Engineer: The target is the SCP2 sterol-binding domain-containing protein from Lichenicola, or possibly one domain of it.

Target sequence: MSETQEIIEAIKEKSQLLSTLGHRVRIDLKDAGSILIDATEPDVAVTEADEDTEAETIITLSSENMQKLLSGKLNAMWAYTLGQLKIEGSQGVALKLSSLLKD

Starting minibinder: SELEEVLEEVMEVADLLAPIFFEDDDDEDAELKRKILAKFREILILRQKAEATDDPRAKRRYLRKIKKLIKEVLALVAEYRRRKRAREARRQ

Computed backbone of the complex, before any changes:
Amino acid sequence: MSETQEIIEAIKEKSQLLSTLGHRVRIDLKDAGSILIDATEPDVAVTEADEDTEAETIITLSSENMQKLLSGKLNAMWAYTLGQLKIEGSQGVALKLSSLLKD
Amino acid sequence: SELEEVLEEVMEVADLLAPIFFEDDDDEDAELKRKILAKFREILILRQKAEATDDPRAKRRYLRKIKKLIKEVLALVAEYRRRKRAREARRQ
């Protein structure tokens, strides 16, 4: 299973919480693929994407840092401040997503 | 330990800043927001230096600087909030 697919599966485990996000977010993994989280419908979709997939908010980070966020080992505000996480679009949506992805 | 206590304070500051930078789309006071972020970046750099050094005198100096910067950030956040509240009151 690819690193991108492992991350997709980890995000899917939180799909019930993600239903409150209400937005489309693309995650671009610098060293791997892209992921679309579409929470605009009650059935949240988490699928492989590419860099051309439209989304309101695009979050860019390494797969390693994404895994750290998912496990609670990295704080999104710290990553943003240090340039380890980049956000295009709505910063509020990105924060809400990162909060929902925490345990 | 003193390092652990200071790192916990840094995490509390991060939690305080996140709504200002991620949830608040207010364009007003952008310069004040930039000042806050720059000081928080300085705190994070000093945290890394404090964790990396084996010299206890250097570590204490780094931690002291972090504590001073935390106070400065909190004062700037309080000022940002005062300005925002004043703007909201004038609109009503």

Analyst: All structures and binding changes here come from a model's predictions, not from lab measurements.

Engineer: What happens with Ala14 to Gln, in the binder's first helix?

Analyst: The modelled interface deteriorates. Ala14 rests against the target's Met77, and with Gln the model finds no convincing way to dock the binder. A longer, polar side chain probably fits poorly so close to that methionine. The starting design remains the baseline.

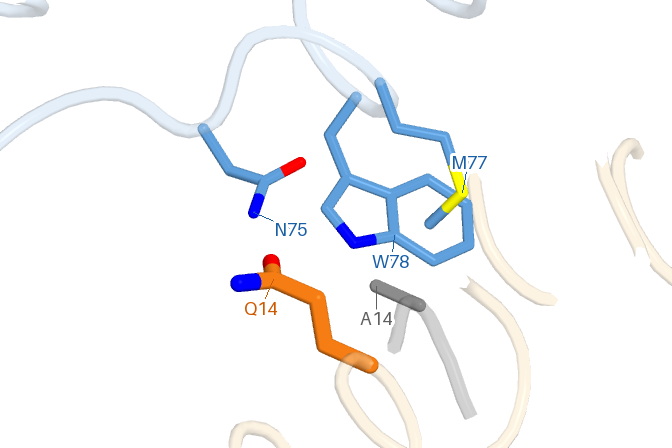
Ala14 to Gln near the target's Asn75, Met77 and Trp78, with the old side chain gray, the new one orange and target residues blue. Only one of the repeated predictions is pictured each time, with dashes for its possible hydrogen bonds; the description keeps to bonds found in a majority of the models.

Engineer: And Ala18 to Phe, a turn along the same helix?

Analyst: Predicted binding is about the same, so Ala stays. It only grazes the target's Met77 and Leu95, while Phe settles against Leu95. There seems to be room for a larger side chain, though this ring brings no net benefit.

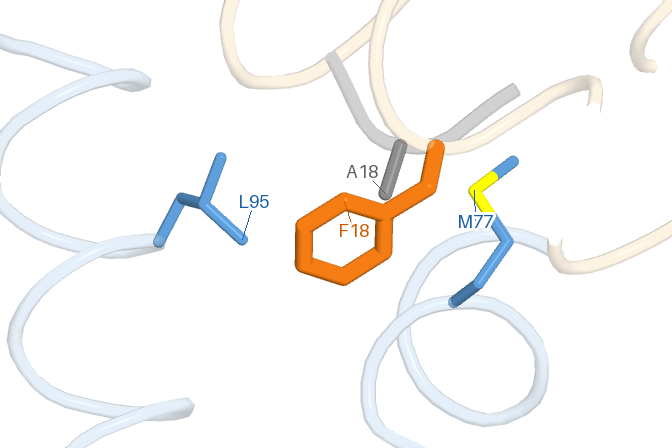
Ala18 to Phe beside the target's Met77 and Leu95.

Engineer: What about Phe40 to Leu, in the binder's second helix?

Analyst: That variant is less likely to bind, by the model, and is dropped. Phe40 lies against the target's Trp78 and Thr81, and Leu leaves the docking uncertain. Both are hydrophobic, so the ring's size and flat shape probably matter.

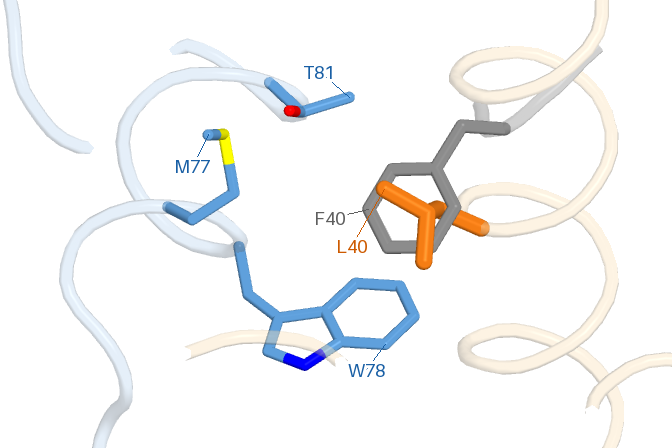
Phe40 to Leu with the target's Met77, Trp78 and Thr81.

Engineer: How do Phe21 to Val and Phe22 to Ser fare together?

Analyst: The pair is predicted to weaken binding and is not kept. At the end of the binder's first helix, Phe21 touches the target's Met77. Phe22 reaches Met77, Tyr80, Ile87, Gln91 and Leu95, and its backbone hydrogen-bonds to that of Gly92. The variant has no reliable placement. Losing both rings may remove too much nonpolar surface, but neither edit can be blamed individually.

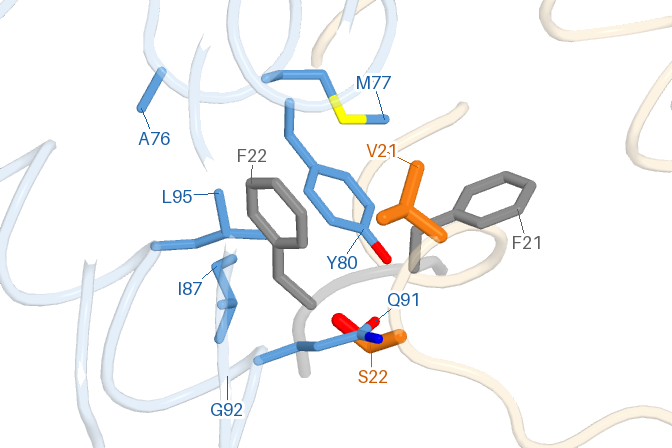
Phe21 to Val and Phe22 to Ser among target residues including Met77, Tyr80, Ile87 and Leu95.

Engineer: Back at binder position 18, what does Ala18 to Leu do?

Analyst: The modelled interface improves, and this becomes the baseline. Leu packs against the target's Met77 and Leu95, which Ala hardly reaches. Its branched shape may suit that nonpolar patch better than Phe's rigid ring. Asp24, in the binder's loop, also gains hydrogen bonds to the target's Ser90 and the backbone of Gln91 and Gly92.

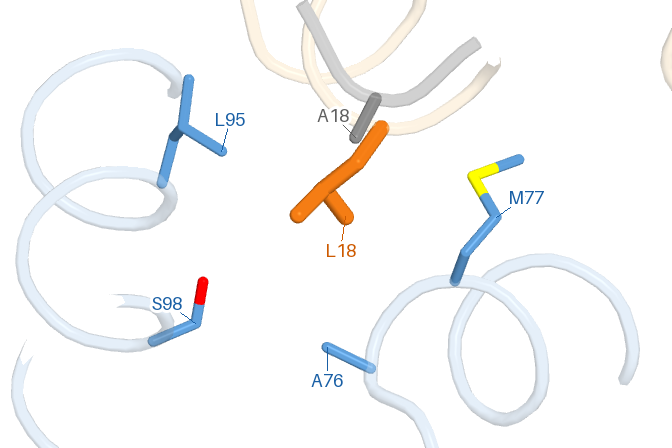
Ala18 to Leu near the target's Ala76, Met77, Leu95 and Ser98.

Engineer: What follows from Phe40 to Pro in the binder?

Analyst: Predicted binding weakens sharply, so Phe stays. No dependable complex forms in the model. Pro removes the ring that meets the target's Trp78 and Thr81, and since it lacks a backbone NH, it probably disrupts the second helix too.

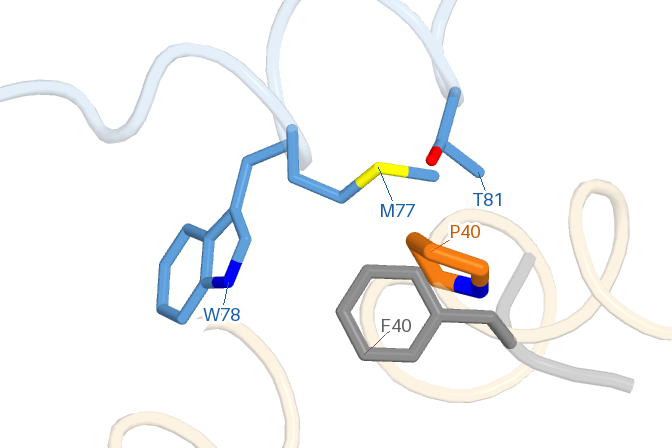
Phe40 to Pro, laid onto the earlier design's pose, with the target's Met77, Trp78 and Thr81.

Engineer: And the binder's Ala14 to Met?

Analyst: It is much less likely to bind, by the model, and is set aside. Ala's snug contact with the target's Met77 gives way to an unsettled complex. Since both nonpolar Met and polar Gln do poorly, the likely problem is bulk.

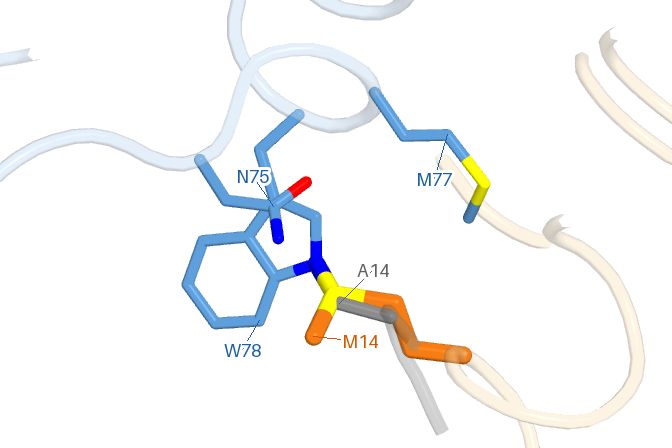
Ala14 to Met beside the target's Asn75, Met77 and Trp78.

Engineer: Next door in the binder, what about Asp15 to Asn?

Analyst: The modelled interface is essentially unchanged, and Asp is retained. Either side chain just brushes Asn75 in a target loop, so the negative charge appears to contribute little in this baseline.

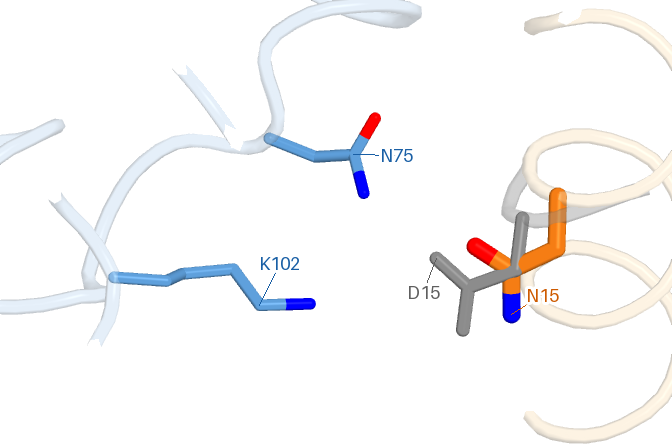
Asp15 to Asn near the target's Asn75 and Lys102.

Engineer: What does the binder's Phe22 to Ala do?

Analyst: It is predicted to strengthen binding and is carried forward. In the baseline, Phe22 contacts the target's Tyr80, Ile87 and Leu95, with a backbone hydrogen bond to Gly92. Ala keeps only Leu95. The backbone of the binder's Phe21 gains a hydrogen bond to the target's Gln91, but packing is lost between binder Ala14 and target Met77, Leu18 and Leu95, and Phe21 and Tyr80. Those contacts don't explain the gain, though a smaller residue may let the helix end sit more comfortably.

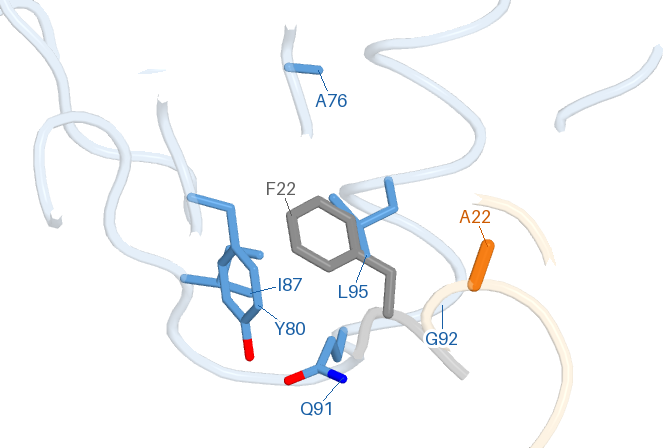
Phe22 to Ala among target residues including Tyr80, Ile87, Gly92 and Leu95.

Engineer: How about Arg41 to Lys, in the binder's second helix?

Analyst: By the model, binding is about as likely as before, so Arg stays. It leans on the target's Thr81 and hydrogen-bonds to its backbone. Lys keeps the packing without the bond, suggesting the bond is dispensable.

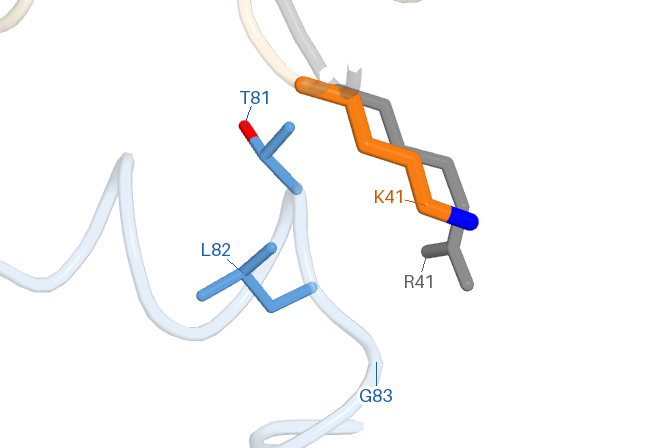
Arg41 to Lys beside the target's Thr81, Leu82 and Gly83.

Engineer: And Pro19 to Glu, in the binder's first helix?

Analyst: The modelled interface improves, giving a new baseline. Neither residue has a lasting contact with the target, so the effect is probably indirect: Glu restores a backbone NH and may make the helix more regular. The binder's Asp15 now hydrogen-bonds to the target's Asn75, and Leu18 packs against Leu95 and Ser99. In exchange, the binder's Met11 leaves Asn75, Leu37 leaves Tyr80, and Phe21 loses its bond to Gln91.

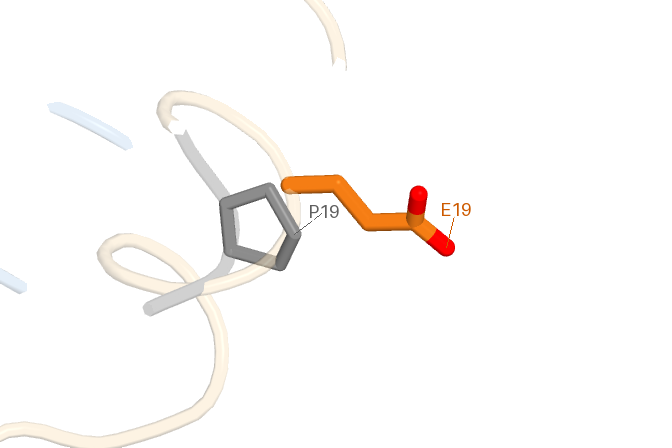
Pro19 to Glu, with no target residue close enough to be drawn.

Engineer: What happens with the binder's Leu18 to Pro?

Analyst: The edit is predicted to weaken binding greatly, and Leu is kept. Leu18 lies against the target's Leu95 and Ser99, whereas the Pro variant cannot be placed with any certainty. Even Ala is tolerated here, so distortion of the helix probably adds to the lost packing.

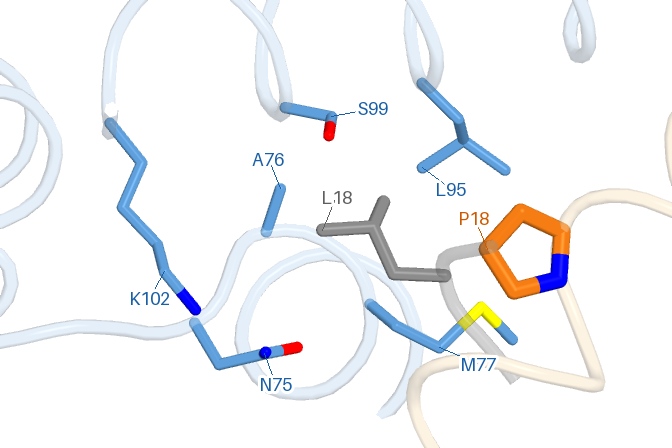
Leu18 to Pro near target residues including Met77, Leu95 and Ser99.

Engineer: What about Val10 to Ile with Asp24 to Glu?

Analyst: Together they make the binder more likely to bind, by the model, and both enter the baseline. In the first helix, Ile10 meets the target's Trp78 as Val does, with a little more hydrocarbon. In the loop, Asp24 skims the target's Gly92, and the longer Glu also skims Ser90 and Val93. The binder's Leu18 gains contact with the target's Met77, and Leu37 with Thr81, while Arg41 loses its hydrogen bond to Thr81. Closer packing may be the reason, but the two edits' shares cannot be separated.

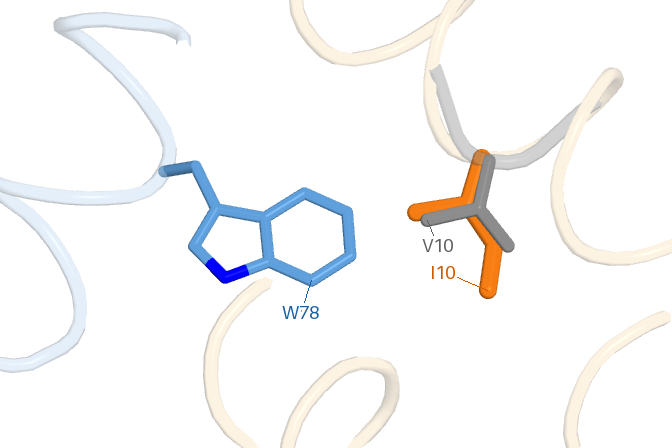
Val10 to Ile against the target's Trp78.

Engineer: And Ala14 to His with Ala22 to Leu, both in the binder's first helix?

Analyst: The modelled interface deteriorates badly, so both alanines stay. Ala14 sits at the edge of the target's Asn75 and Met77, and Ala22 against Leu95 and Lys96. With both enlarged, the model settles on no clear arrangement. Crowding at 14 would fit the Gln and Met results, but Leu22 may also contribute.

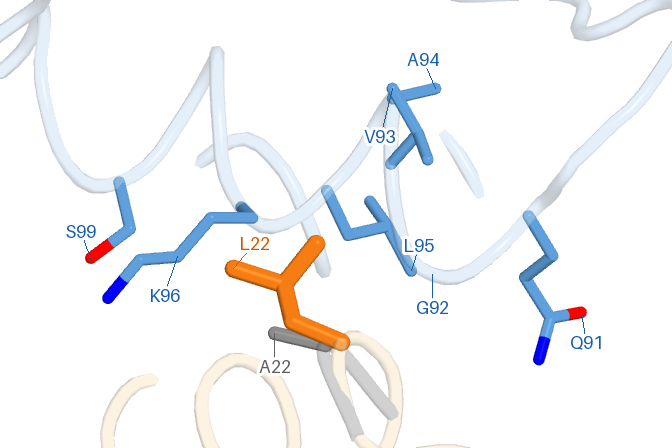
Ala22 to Leu, laid onto the earlier design's pose, near target residues including Gly92, Leu95 and Lys96.

Engineer: What does the binder's Phe40 to Val give?

Analyst: A large drop in predicted binding, and it is discarded. Phe40 now spans the target's Met77 and Thr81, while Val reaches only Thr81. The binder's Leu44 also loses Thr81, although Ala14 picks up the target's Trp78. Val is short and a poor helix former, and as with Leu and Pro, the missing ring is the likely main cost.

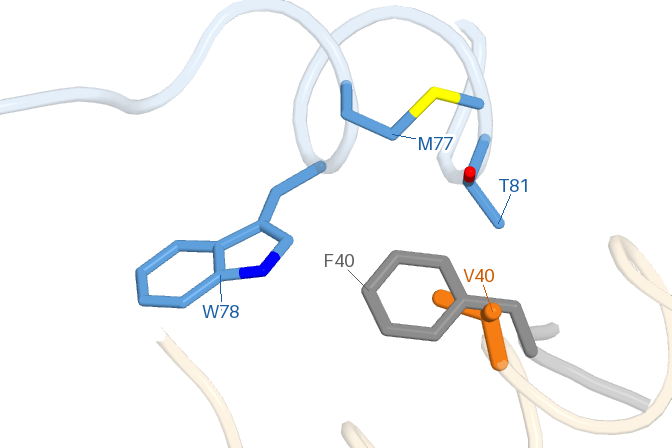
Phe40 to Val with the target's Met77, Trp78 and Thr81.

Engineer: How does Leu37 to Lys fare, a turn earlier in that binder helix?

Analyst: Lys is predicted to strengthen binding and joins the baseline. Both residues lie against the target's Tyr80 and Thr81, so the contacts offer no clear reason. Lysine's hydrocarbon stem may preserve the packing while its charged tip faces water.

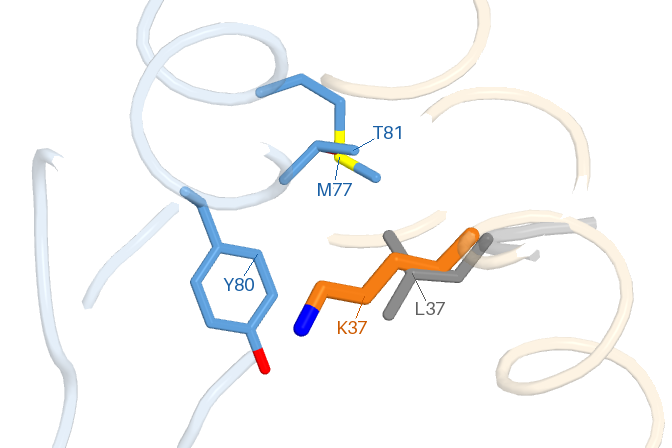
Leu37 to Lys beside the target's Met77, Tyr80 and Thr81.

Engineer: And Asp25 to Ser, in the binder's loop?

Analyst: The modelled interface holds about steady, and Asp remains. It hydrogen-bonds to the backbone of the target's Gly92, while Ser makes no persistent contact. A bond from a flexible loop may be worth little when water can replace it.

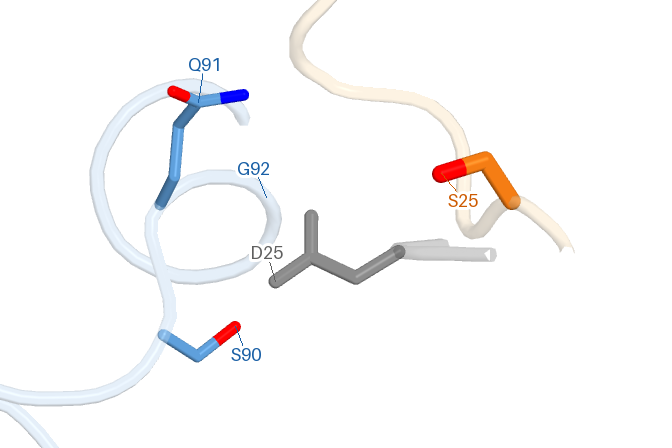
Asp25 to Ser near the target's Ser90, Gln91 and Gly92.

Engineer: What about the binder's Ile10 to Lys?

Analyst: Binding becomes far less likely, by the model, and Ile stays. Ile10 packs against the target's Trp78, and with Lys there is no trustworthy docked structure. Val and Ile both offer compact nonpolar surface, which a flexible, charged chain probably cannot replace here.

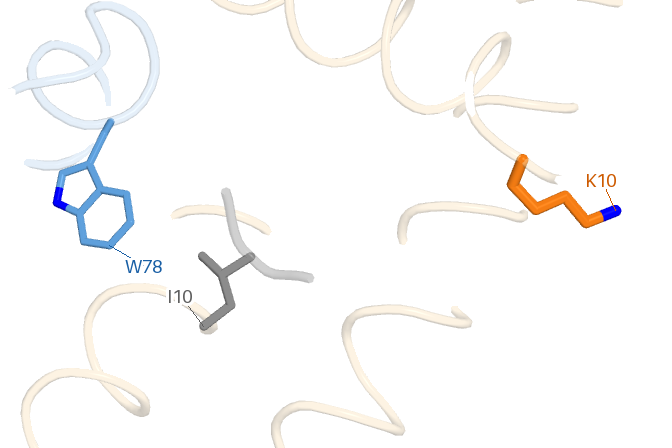
Ile10 to Lys, laid onto the earlier design's pose, beside the target's Trp78.

Engineer: Which design comes out best overall?

Analyst: The one carrying Val10 to Ile, Ala18 to Leu, Pro19 to Glu, Phe22 to Ala, Asp24 to Glu and Leu37 to Lys. The model is confident in its interface and rates it far more likely to bind than the starting design.

Final sequence: SELEEVLEEIMEVADLLLEIFAEEDDDEDAELKRKIKAKFREILILRQKAEATDDPRAKRRYLRKIKKLIKEVLALVAEYRRRKRAREARRQ

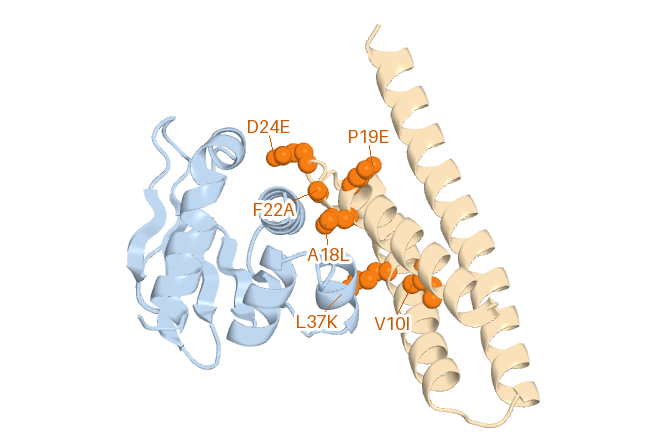
The whole final complex, with the target pale blue, the binder pale orange and side chains that differ from the start as orange spheres.

Engineer: What does this target want from a binder?

Analyst: The predictions favor two helices covering a largely nonpolar surface. The target's Trp78 is met by the binder's Ile10, Met11, Leu44 and Arg47, and its Met77 by Leu17, Phe21 and Phe40. Its Leu95 takes Leu18, Phe21 and Ala22, while Thr81 supports Lys37, Phe40, Arg41 and Leu44.

On the binder, the model prefers a branched hydrophobic residue at 10, Ala at 14, Leu at 18, Ala over Phe at 22, and the Phe ring at 40. Lys suits 37, and Glu does better than Pro at 19 even without touching the target.

Polar contacts look secondary, since the hydrogen bonds from binder positions 25 and 41 can go with little predicted change. The binder's Asp15 ends up with a hydrogen bond to the target's Asn75 and a salt bridge to Lys102, though their value in this design is untested. The predictions argue against bulk at 14, Lys at 10, smaller side chains at 40, shrinking both 21 and 22 to Val and Ser, and proline within either contacting helix.